The binder covers a largely nonpolar surface of the nucleoid-associated protein Tph_c29000, from the Terrabacteria group: one face of a methionine-rich helix and a neighbouring stretch near the C terminus. It is a helical minibinder of 83 residues. All structures and binding effects here are computed rather than measured, and they may be mistaken.

Target sequence: MGFGNMQKMMKQVQKMQAEMARVQQELGDIHVEGSAGGGAVRVVSNCHQEIQEVKIDPAAIDPDDPSLLEDLVLTAVNEALKNARARASEELEKVTGGIKIPGLF

Starting binder: SLREAITEAMADFALEEMRKNGIDTKYDREAVKELIRRIYRIVAEEEGDDYSDEFVVPLTREDLRQIGEAVAEIFISQILNHQ

Predicted structure:
């Protein structure tokens, strides 16, 4: 009994490790979005925090004031990355049964 | 209880292993303990046990260290993969 229970605990730890590794890979296929200026700039990221798409409404482009567009892009990118981290944490918590692993952010 | 004492010992080994890998474990102890408790619950349920103190297996110190280090690897891989 005792010997078998140690091996069962190790098997369960290893199963969780393998599942987390699989979810980590699959996060690259999960997409999130950030936006700014009421949707004038939209950014798509995957949950590996790789930016996939930037869409800019031409009406947000003012050649006489480029800093406005720069600020909107910065805001949208940061929101997309924040949402990517939050989504990744949420998916990995499913594997641990709701236990947050510190340092993922 | 004996189960909690074993949980504390496994957590000690896990936190030590995390520190060896350069991880500041100041805030990690409760997360490590809770993961160990969840593993216990899963194994107890598979054995048809009600998570009683009598389920606690006669684990050696070496067993506690091995399990603790394996739990630490979960934290280490997740923390280091996001650097």
């Amino acid at each position: 009994m005792g010997f078998g229970n140690m091996q069962k605990m190790m098997k369960q730890v290893q199963k969780m490790q393998a599942e987390m590794a699989r979810v980590q890979q699959e996060l690259g296929d999960i997409h999130v979005e950030g936006s700014a200026g009421g949707g004038a700039v939209r950014v798509v990221s995957n949950c590996h925090q790789e930016i996939q798409e930037v869409k800019i409404d031409p009406a947000a482009i003012d050649p006489d004031d480029p800093s406005l567009l720069e600020d909107l892009v910065l805001t949208a990118v940061n929101e997309a990355l924040k949402n990517a981290r939050a989504r990744a944490s949420e998916e990995l918590e499913k594997v641990t049964g709701g236990i947050k692993i510190p340092g993922l952010f | 209880s004996l189960r909690e004492a074993i949980t504390e010992a496994m957590a000690d080994f896990a936190l030590e292993e995390m520190r060896k890998n350069g991880i500041d474990t100041k805030y990690d102890r409760e997360a490590v303990k809770e993961l160990i408790r969840r593993i216990y619950r899963i194994v107890a349920e598979e054995e048809g046990d009600d998570y009683s103190d009598e389920f606690v297996v006669p684990l050696t110190r070496e067993d506690l260290r091995q399990i603790g280090e394996a739990v630490a690897e979960i934290f280490i891989s997740q923390i280091l993969n996001h650097q």

Every swap is made in the binder. Each variant is built on the running best, initially the starting binder, and compared with it.

## Variant 1: position 63

Problem: Asp63, in helix 3, rests against target Met6. How does Asp63→Glu affect the predicted favourability of binding?

Solution: It is essentially unaffected, and the swap is not kept. Glu63 still meets target Met6, although binder Phe55 loses touch with target Asn5. Keeping the charge while adding one methylene seems to matter little here.

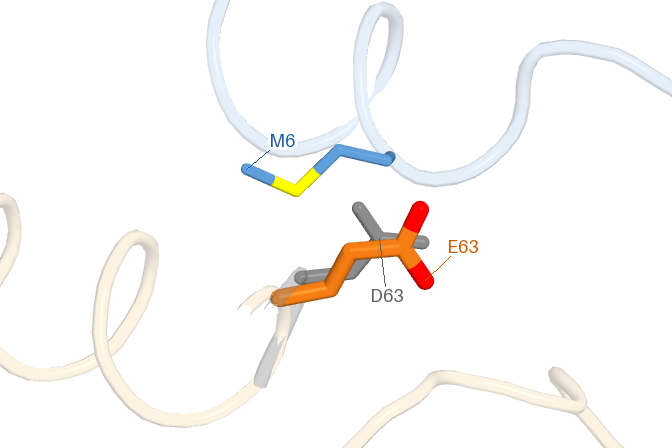
Asp63→Glu beside target Met6, with the old side chain gray, the new one orange and the target blue. In every panel, a dashed line is a polar contact in that particular model; the text follows the consensus of the predictions, so the two can differ.

## Variant 2: positions 27 and 78

Problem: Tyr27, in helix 2, grazes target Pro102, while Gln78, in helix 3, lies against target Met20 and Ile101. Does Tyr27→Glu/Gln78→Pro tend to improve or spoil binding?

Solution: It is predicted to improve it, and both swaps carry forward. Glu27 only brushes target Pro102, and Pro78 retains target Ile101. Binder Glu73 and Ile79 gain contacts with target Gln17 and Gly103, respectively. Proline may reshape the end of the helix usefully, but neither swap is tested alone.

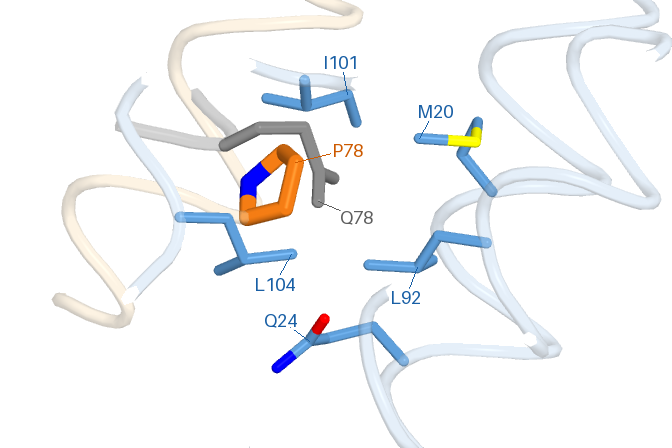
Gln78→Pro among target Met20, Gln24, Leu92, Ile101 and Leu104.

## Variant 3: position 73

Problem: Glu73, in helix 3, touches target Gln17. How does Glu73→Arg compare with the running best in predicted affinity?

Solution: It matches it closely and is set aside. Arg73 hardly reaches target Gln17, suggesting that neither this contact nor the charge here counts for much.

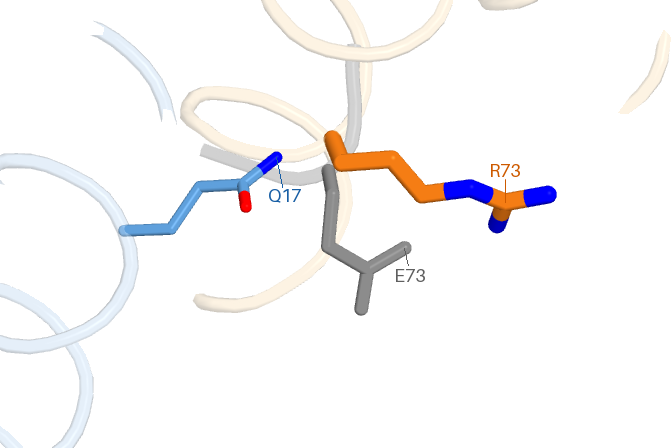
Glu73→Arg beside target Gln17.

## Variant 4: positions 34 and 74

Problem: Glu34, in helix 2, touches target Ile99, and Ile74, in helix 3, sits against target Met16, Gln17 and Met20. What does Glu34→Arg/Ile74→Met do to the computed favourability of binding?

Solution: It goes down, so the running best stands. Both new residues keep the same partners, but binder Glu46 loses a hydrogen bond to target Gln12, and binder Ile79 leaves target Ile101. Flexible methionine may brace the interface less well than isoleucine, though the charge reversal could also be responsible.

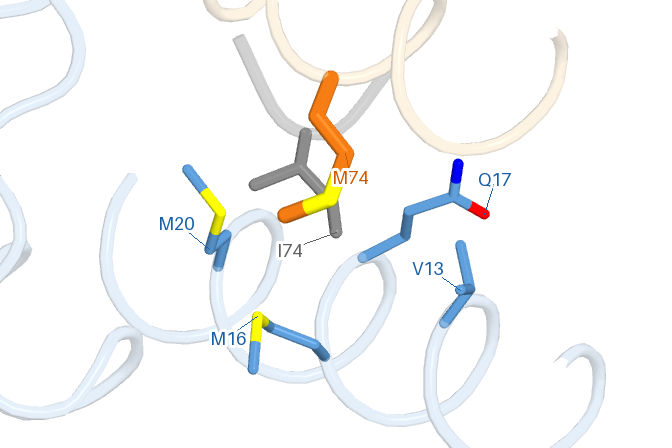
Ile74→Met among target Val13, Met16, Gln17 and Met20.

## Variant 5: position 49

Problem: Asp49, in the loop after helix 2, has no lasting contact with the target. Is Asp49→Glu expected to improve or spoil binding?

Solution: It is expected to improve it greatly, and it joins the running best. Glu49 makes no lasting contact either. Elsewhere, binder Glu27, Pro78 and Ile79 settle against target Pro102, Met20 and Leu104, respectively. These distant changes do not readily explain how the swap helps so much.

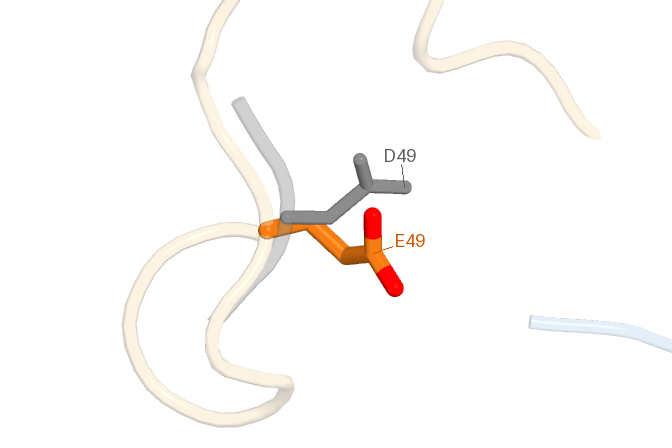
Asp49→Glu, with no target residue near enough to draw.

## Variant 6: position 78

Problem: Pro78 lies against target Met20 and Ile101. How does the modelled affinity of Pro78→Val compare with that of the running best?

Solution: It falls far short, and proline stays. Val78 keeps both partners and adds target Leu104, but binder Ile74 loses target Met20, and binder Ile79 loses target Gly103 and Leu104. Proline's ring constrains the backbone, which may position these neighbours in a way valine cannot.

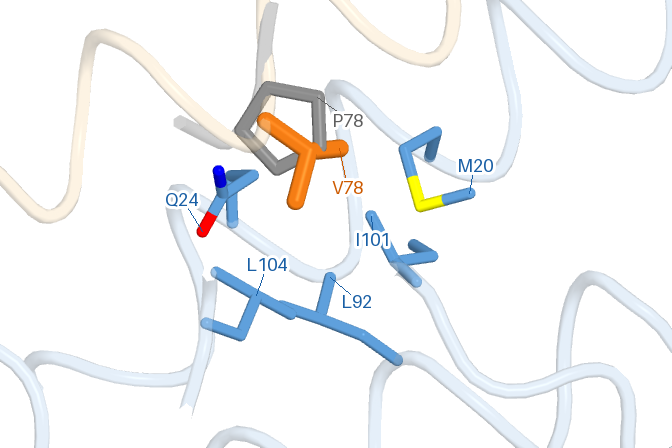
Pro78→Val among target Met20, Gln24, Leu92, Ile101 and Leu104.

## Variant 7: positions 27 and 70

Problem: Glu27 touches target Pro102. Ala70, in helix 3, nestles against target Met10 and Val13, and its backbone hydrogen-bonds to target Gln17. How does Glu27→Ile/Ala70→Thr affect the predicted favourability of binding?

Solution: It drops sharply, and the pair is discarded. Ile27 only grazes target Ile101, while Thr70 keeps the nonpolar contacts but lacks the hydrogen bond. Binder Ala31 and Phe75 also lose target Pro102. Branched threonine may crowd a tight spot, though its effect cannot be separated from isoleucine's.

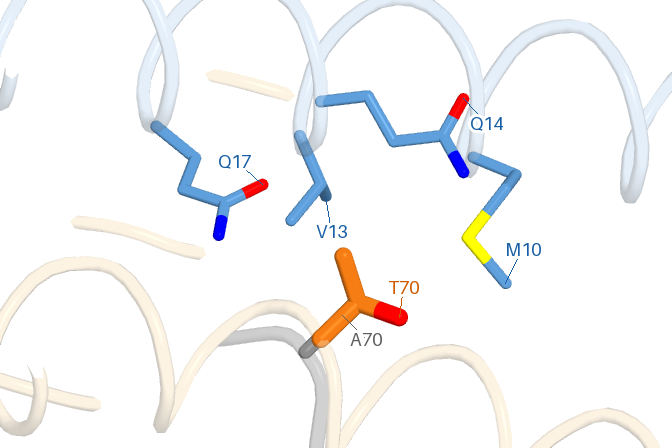
Ala70→Thr among target Met10, Val13, Gln14 and Gln17.

## Variant 8: positions 38 and 63

Problem: Arg38, in helix 2, hydrogen-bonds to the backbone of target Thr96 and lies along target Gly97 and Ile99. Asp63 touches target Met6. Does Arg38→Tyr/Asp63→Glu help or harm binding?

Solution: It is predicted to harm it severely and is not kept. Tyr38 touches target Met16, Thr96, Gly97 and Ile99 without forming the hydrogen bond, while Glu63 retains target Met6. Since Asp63→Glu alone changes little in variant 1, the likelier cause is losing arginine, a long, flexible hydrogen-bond donor.

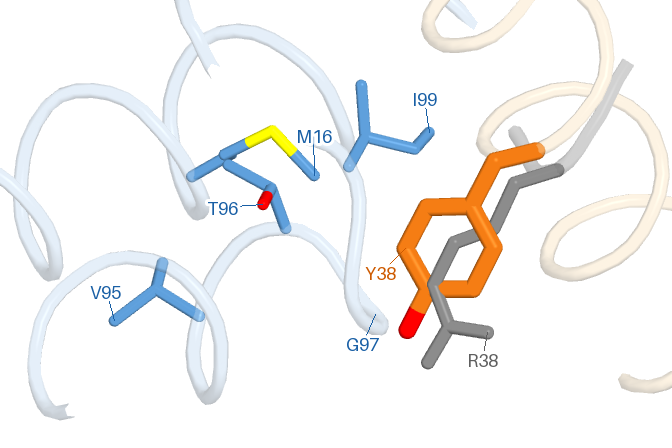
Arg38→Tyr among target Met16, Val95, Thr96, Gly97 and Ile99.

## Variant 9: positions 35 and 40

Problem: In helix 2, Leu35 sits among target Met16, Thr96 and Ile99, and Tyr40 rests on target Met9. How does Leu35→Tyr/Tyr40→Arg compare with the running best in expected affinity?

Solution: It falls far below it and is dropped. The complex cannot be modelled reliably, so no contacts explain the result. Tyrosine may be too bulky for leucine's place, or charged arginine may be a poor partner for methionine.

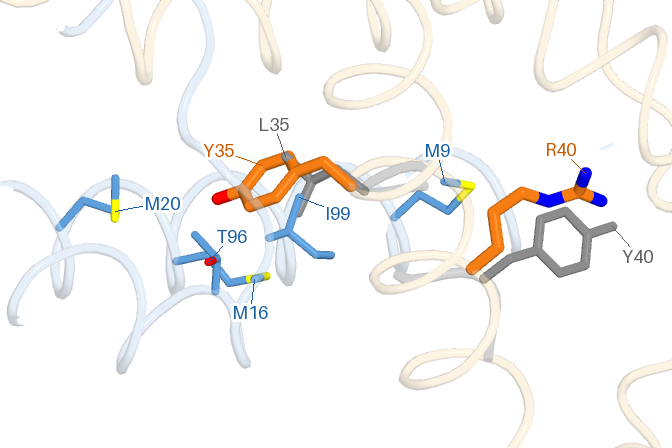
Leu35→Tyr/Tyr40→Arg with target Met9, Met16, Met20, Thr96 and Ile99.

## Variant 10: positions 27 and 35

Problem: Glu27 meets target Pro102, and Leu35 meets target Met16, Thr96 and Ile99. What happens to the computed favourability of binding with Glu27→Ile/Leu35→Phe?

Solution: It goes down steeply, and neither swap is kept. Both positions hold their partners, but binder Arg38 shifts its hydrogen bond from the backbone of target Thr96 to that of Val95 and leaves target Ile99. The larger ring may displace this arginine, although Ile27 could contribute.

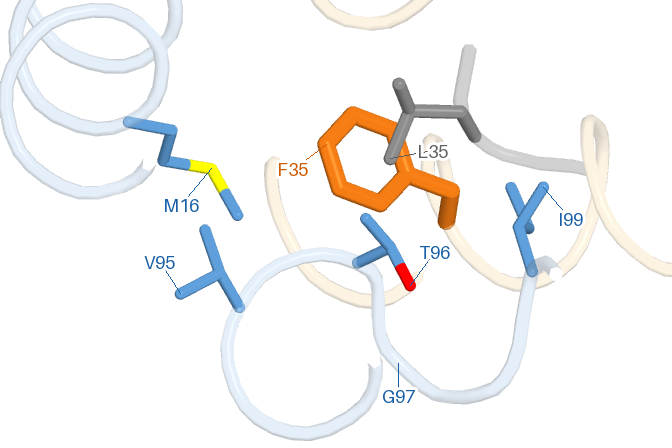
Leu35→Phe among target Met16, Val95, Thr96, Gly97 and Ile99.

## Variant 11: positions 59 and 78

Problem: Leu59, in the loop before helix 3, touches target Met6, and Pro78 touches target Met20 and Ile101. Does Leu59→His/Pro78→Ser tend to improve or spoil binding?

Solution: It spoils predicted binding badly and is discarded. His59 stays on target Met6, but Ser78 trades both of proline's partners for target Leu104, which binder Ile79 loses. This echoes variant 6 and supports a shaping role for proline, though the more polar histidine may carry its own cost.

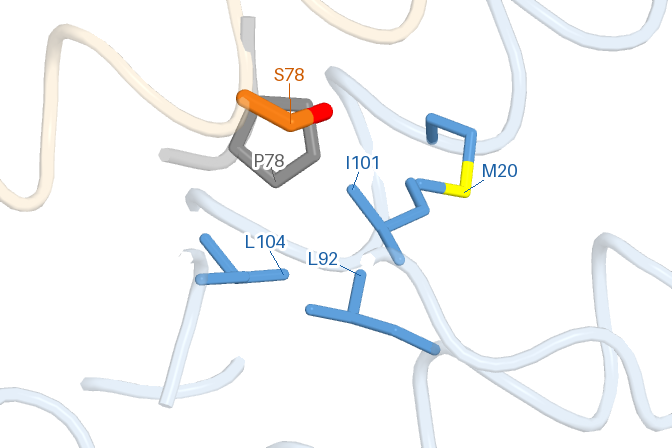
Pro78→Ser among target Met20, Leu92, Ile101 and Leu104.

## Variant 12: positions 31 and 35

Problem: Ala31, in helix 2, rests on target Pro102, while Leu35 contacts target Met16, Thr96 and Ile99. Where does Ala31→Met/Leu35→Glu stand against the running best in predicted affinity?

Solution: It trails far behind and is set aside. No dependable bound arrangement emerges, so any reason is conjecture. Burying a carboxylate among nonpolar groups is usually costly, and methionine may not fit alanine's space.

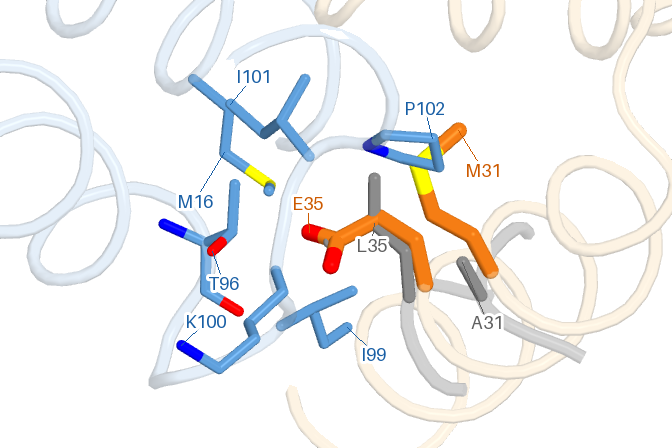
Ala31→Met/Leu35→Glu with target Met16, Thr96 and Ile99 through Pro102.

## Variant 13: positions 31 and 34

Problem: Ala31 touches target Pro102, and Glu34 touches target Ile99. How does Ala31→Gln/Glu34→Val affect the modelled favourability of binding?

Solution: It falls a long way, leaving the running best unchanged. Both new residues contact target Ile99, and Gln31 hydrogen-bonds to the backbone of target Lys100. However, binder Glu27 loses target Pro102, and binder Ile79 loses target Ile101 and Leu104. A longer residue at 31 may push the target's tail aside, though valine's share is unknown.

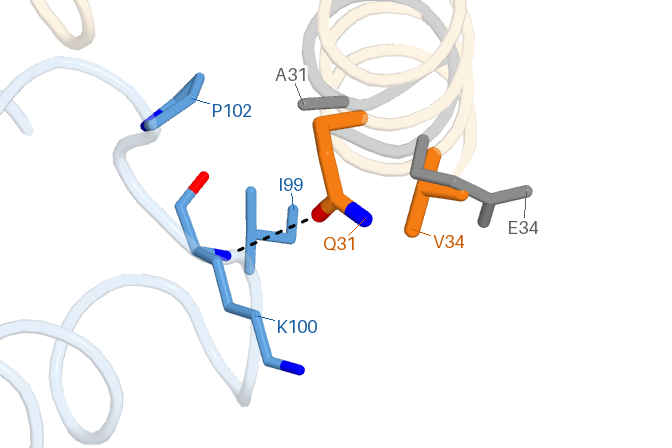
Ala31→Gln/Glu34→Val beside target Ile99, Lys100 and Pro102.

## Variant 14: positions 3 and 63

Problem: Arg3, in helix 1, makes no persistent target contact, and Asp63 touches target Met6. Does Arg3→Leu/Asp63→Glu help or harm binding?

Solution: It is predicted to help, and both swaps carry forward. Leu3 brushes target Phe3, and Glu63 keeps target Met6. Binder Tyr40 and Ala44 now meet target Phe3, while binder Glu47 trades its salt bridge with target Lys8 for a hydrogen bond to the backbone of target Gly4. Leucine may offer the ring a more nonpolar setting. Variant 1 also points toward Leu3, but tests Glu63 in an earlier design.

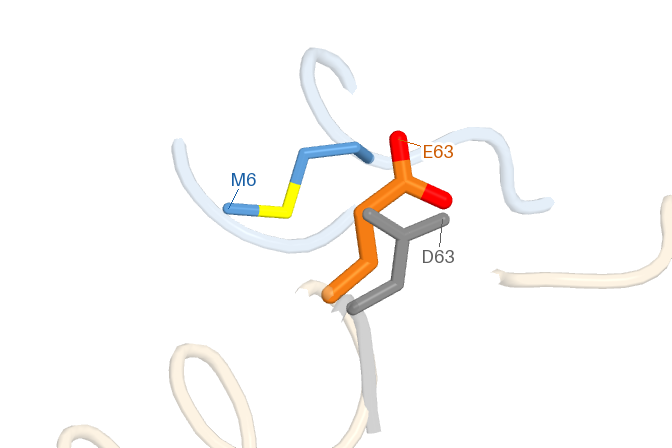
Asp63→Glu beside target Met6.

## Variant 15: position 75

Problem: Phe75, in helix 3, lies against target Ile101 and Pro102. How does Phe75→Met compare with the running best in computed affinity?

Solution: It falls far short, so phenylalanine stays. Met75 retains only target Pro102, and binder Ile79 also loses target Ile101. Gains elsewhere, including a hydrogen bond from binder Glu73 to target Gln17, do not compensate. A broad, rigid ring probably supports the target's tail better than a slender chain.

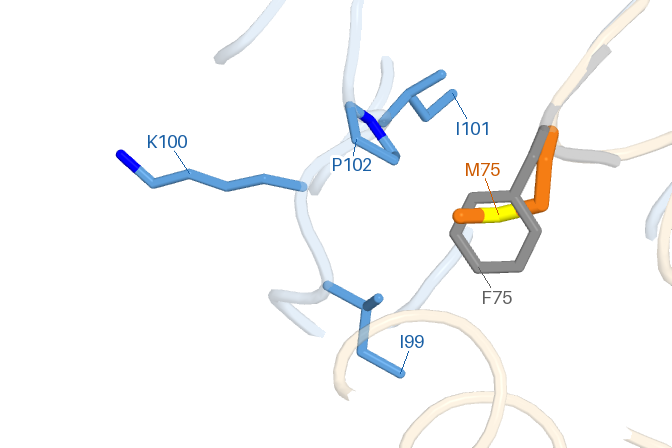
Phe75→Met beside target Ile99, Lys100, Ile101 and Pro102.

## Variant 16: positions 27 and 35

Problem: Glu27 rests on target Pro102, and Leu35 on target Met16, Thr96 and Ile99. What does Glu27→Leu/Leu35→Ile do to the predicted favourability of binding?

Solution: It lowers it greatly, and the pair is dropped. Both new residues keep those partners, but binder Phe75, Pro78 and Ile79 lose target Pro102, Ile101 and Gly103, respectively. Either isoleucine's branching near the backbone or the loss of glutamate could unsettle the target's tail.

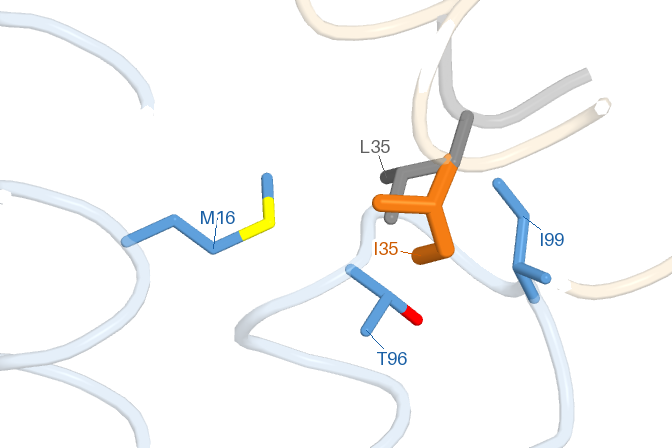
Leu35→Ile among target Met16, Thr96 and Ile99.

## Variant 17: positions 38 and 40

Problem: Arg38 hydrogen-bonds to the backbone of target Thr96 and touches target Gly97 and Ile99. Tyr40 contacts target Phe3 and Met9. Is Arg38→Thr/Tyr40→Phe expected to improve or spoil binding?

Solution: It is expected to spoil it severely and is not kept. Thr38 only grazes target Thr96 and Ile99, apparently too short to make the hydrogen bond. Phe40 keeps target Met9 but loses target Phe3, as do binder Ala44 and Glu47. Contacts suffer near both ends of the target, so either swap may matter.

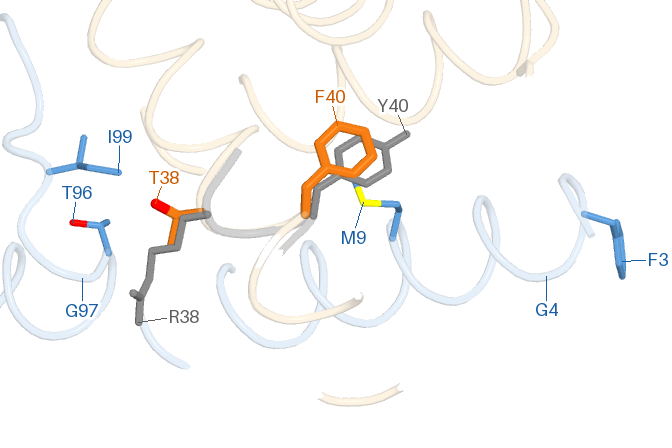
Arg38→Thr/Tyr40→Phe with target Phe3, Gly4, Met9, Thr96, Gly97 and Ile99.

## The overall best

Variant 14 is the best design, with far better predicted binding than the start. It carries Arg3→Leu/Tyr27→Glu/Asp49→Glu/Asp63→Glu/Gln78→Pro.

Its sequence: SLLEAITEAMADFALEEMRKNGIDTKEDREAVKELIRRIYRIVAEEEGEDYSDEFVVPLTREELRQIGEAVAEIFISPILNHQ

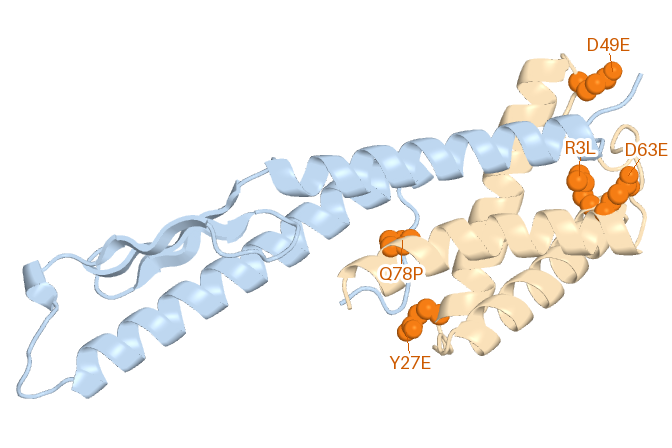
The whole complex, with the target pale blue, the binder pale orange and the side chains that differ from the start as orange spheres.

## What this target wants from a binder

The predictions favor a closely fitted nonpolar face on helices 2 and 3. Binder Ile39, Val43, Ile67, Ala70, Val71 and Ile74 cover the methionine-rich helix, and Leu35 bridges it to the target's C-terminal stretch. Along that stretch, the clearest preferences are an aromatic ring at binder position 75 and proline at 78, each supported by a single swap. Paired swaps suggest leucine at 35, arginine at 38 to reach the target's backbone, small residues at 31 and 70, and glutamate at 27.

Near the target's N terminus, the predictions favor glutamate over aspartate at binder position 49, and probably leucine at 3. In the best design, binder Tyr40, Ala44, Glu49 and Tyr51 gather around target Phe3, while binder Phe55 and Val57 hydrogen-bond to it backbone to backbone. Binder positions 63 and 73 appear tolerant of the swaps tried.

The predictions argue against bulk, charge or altered branching at binder position 35, larger residues at 31 and 70, and replacing Arg38, Phe75 or Pro78. Even a swap that keeps its own contacts can weaken predicted binding while its neighbours lose theirs.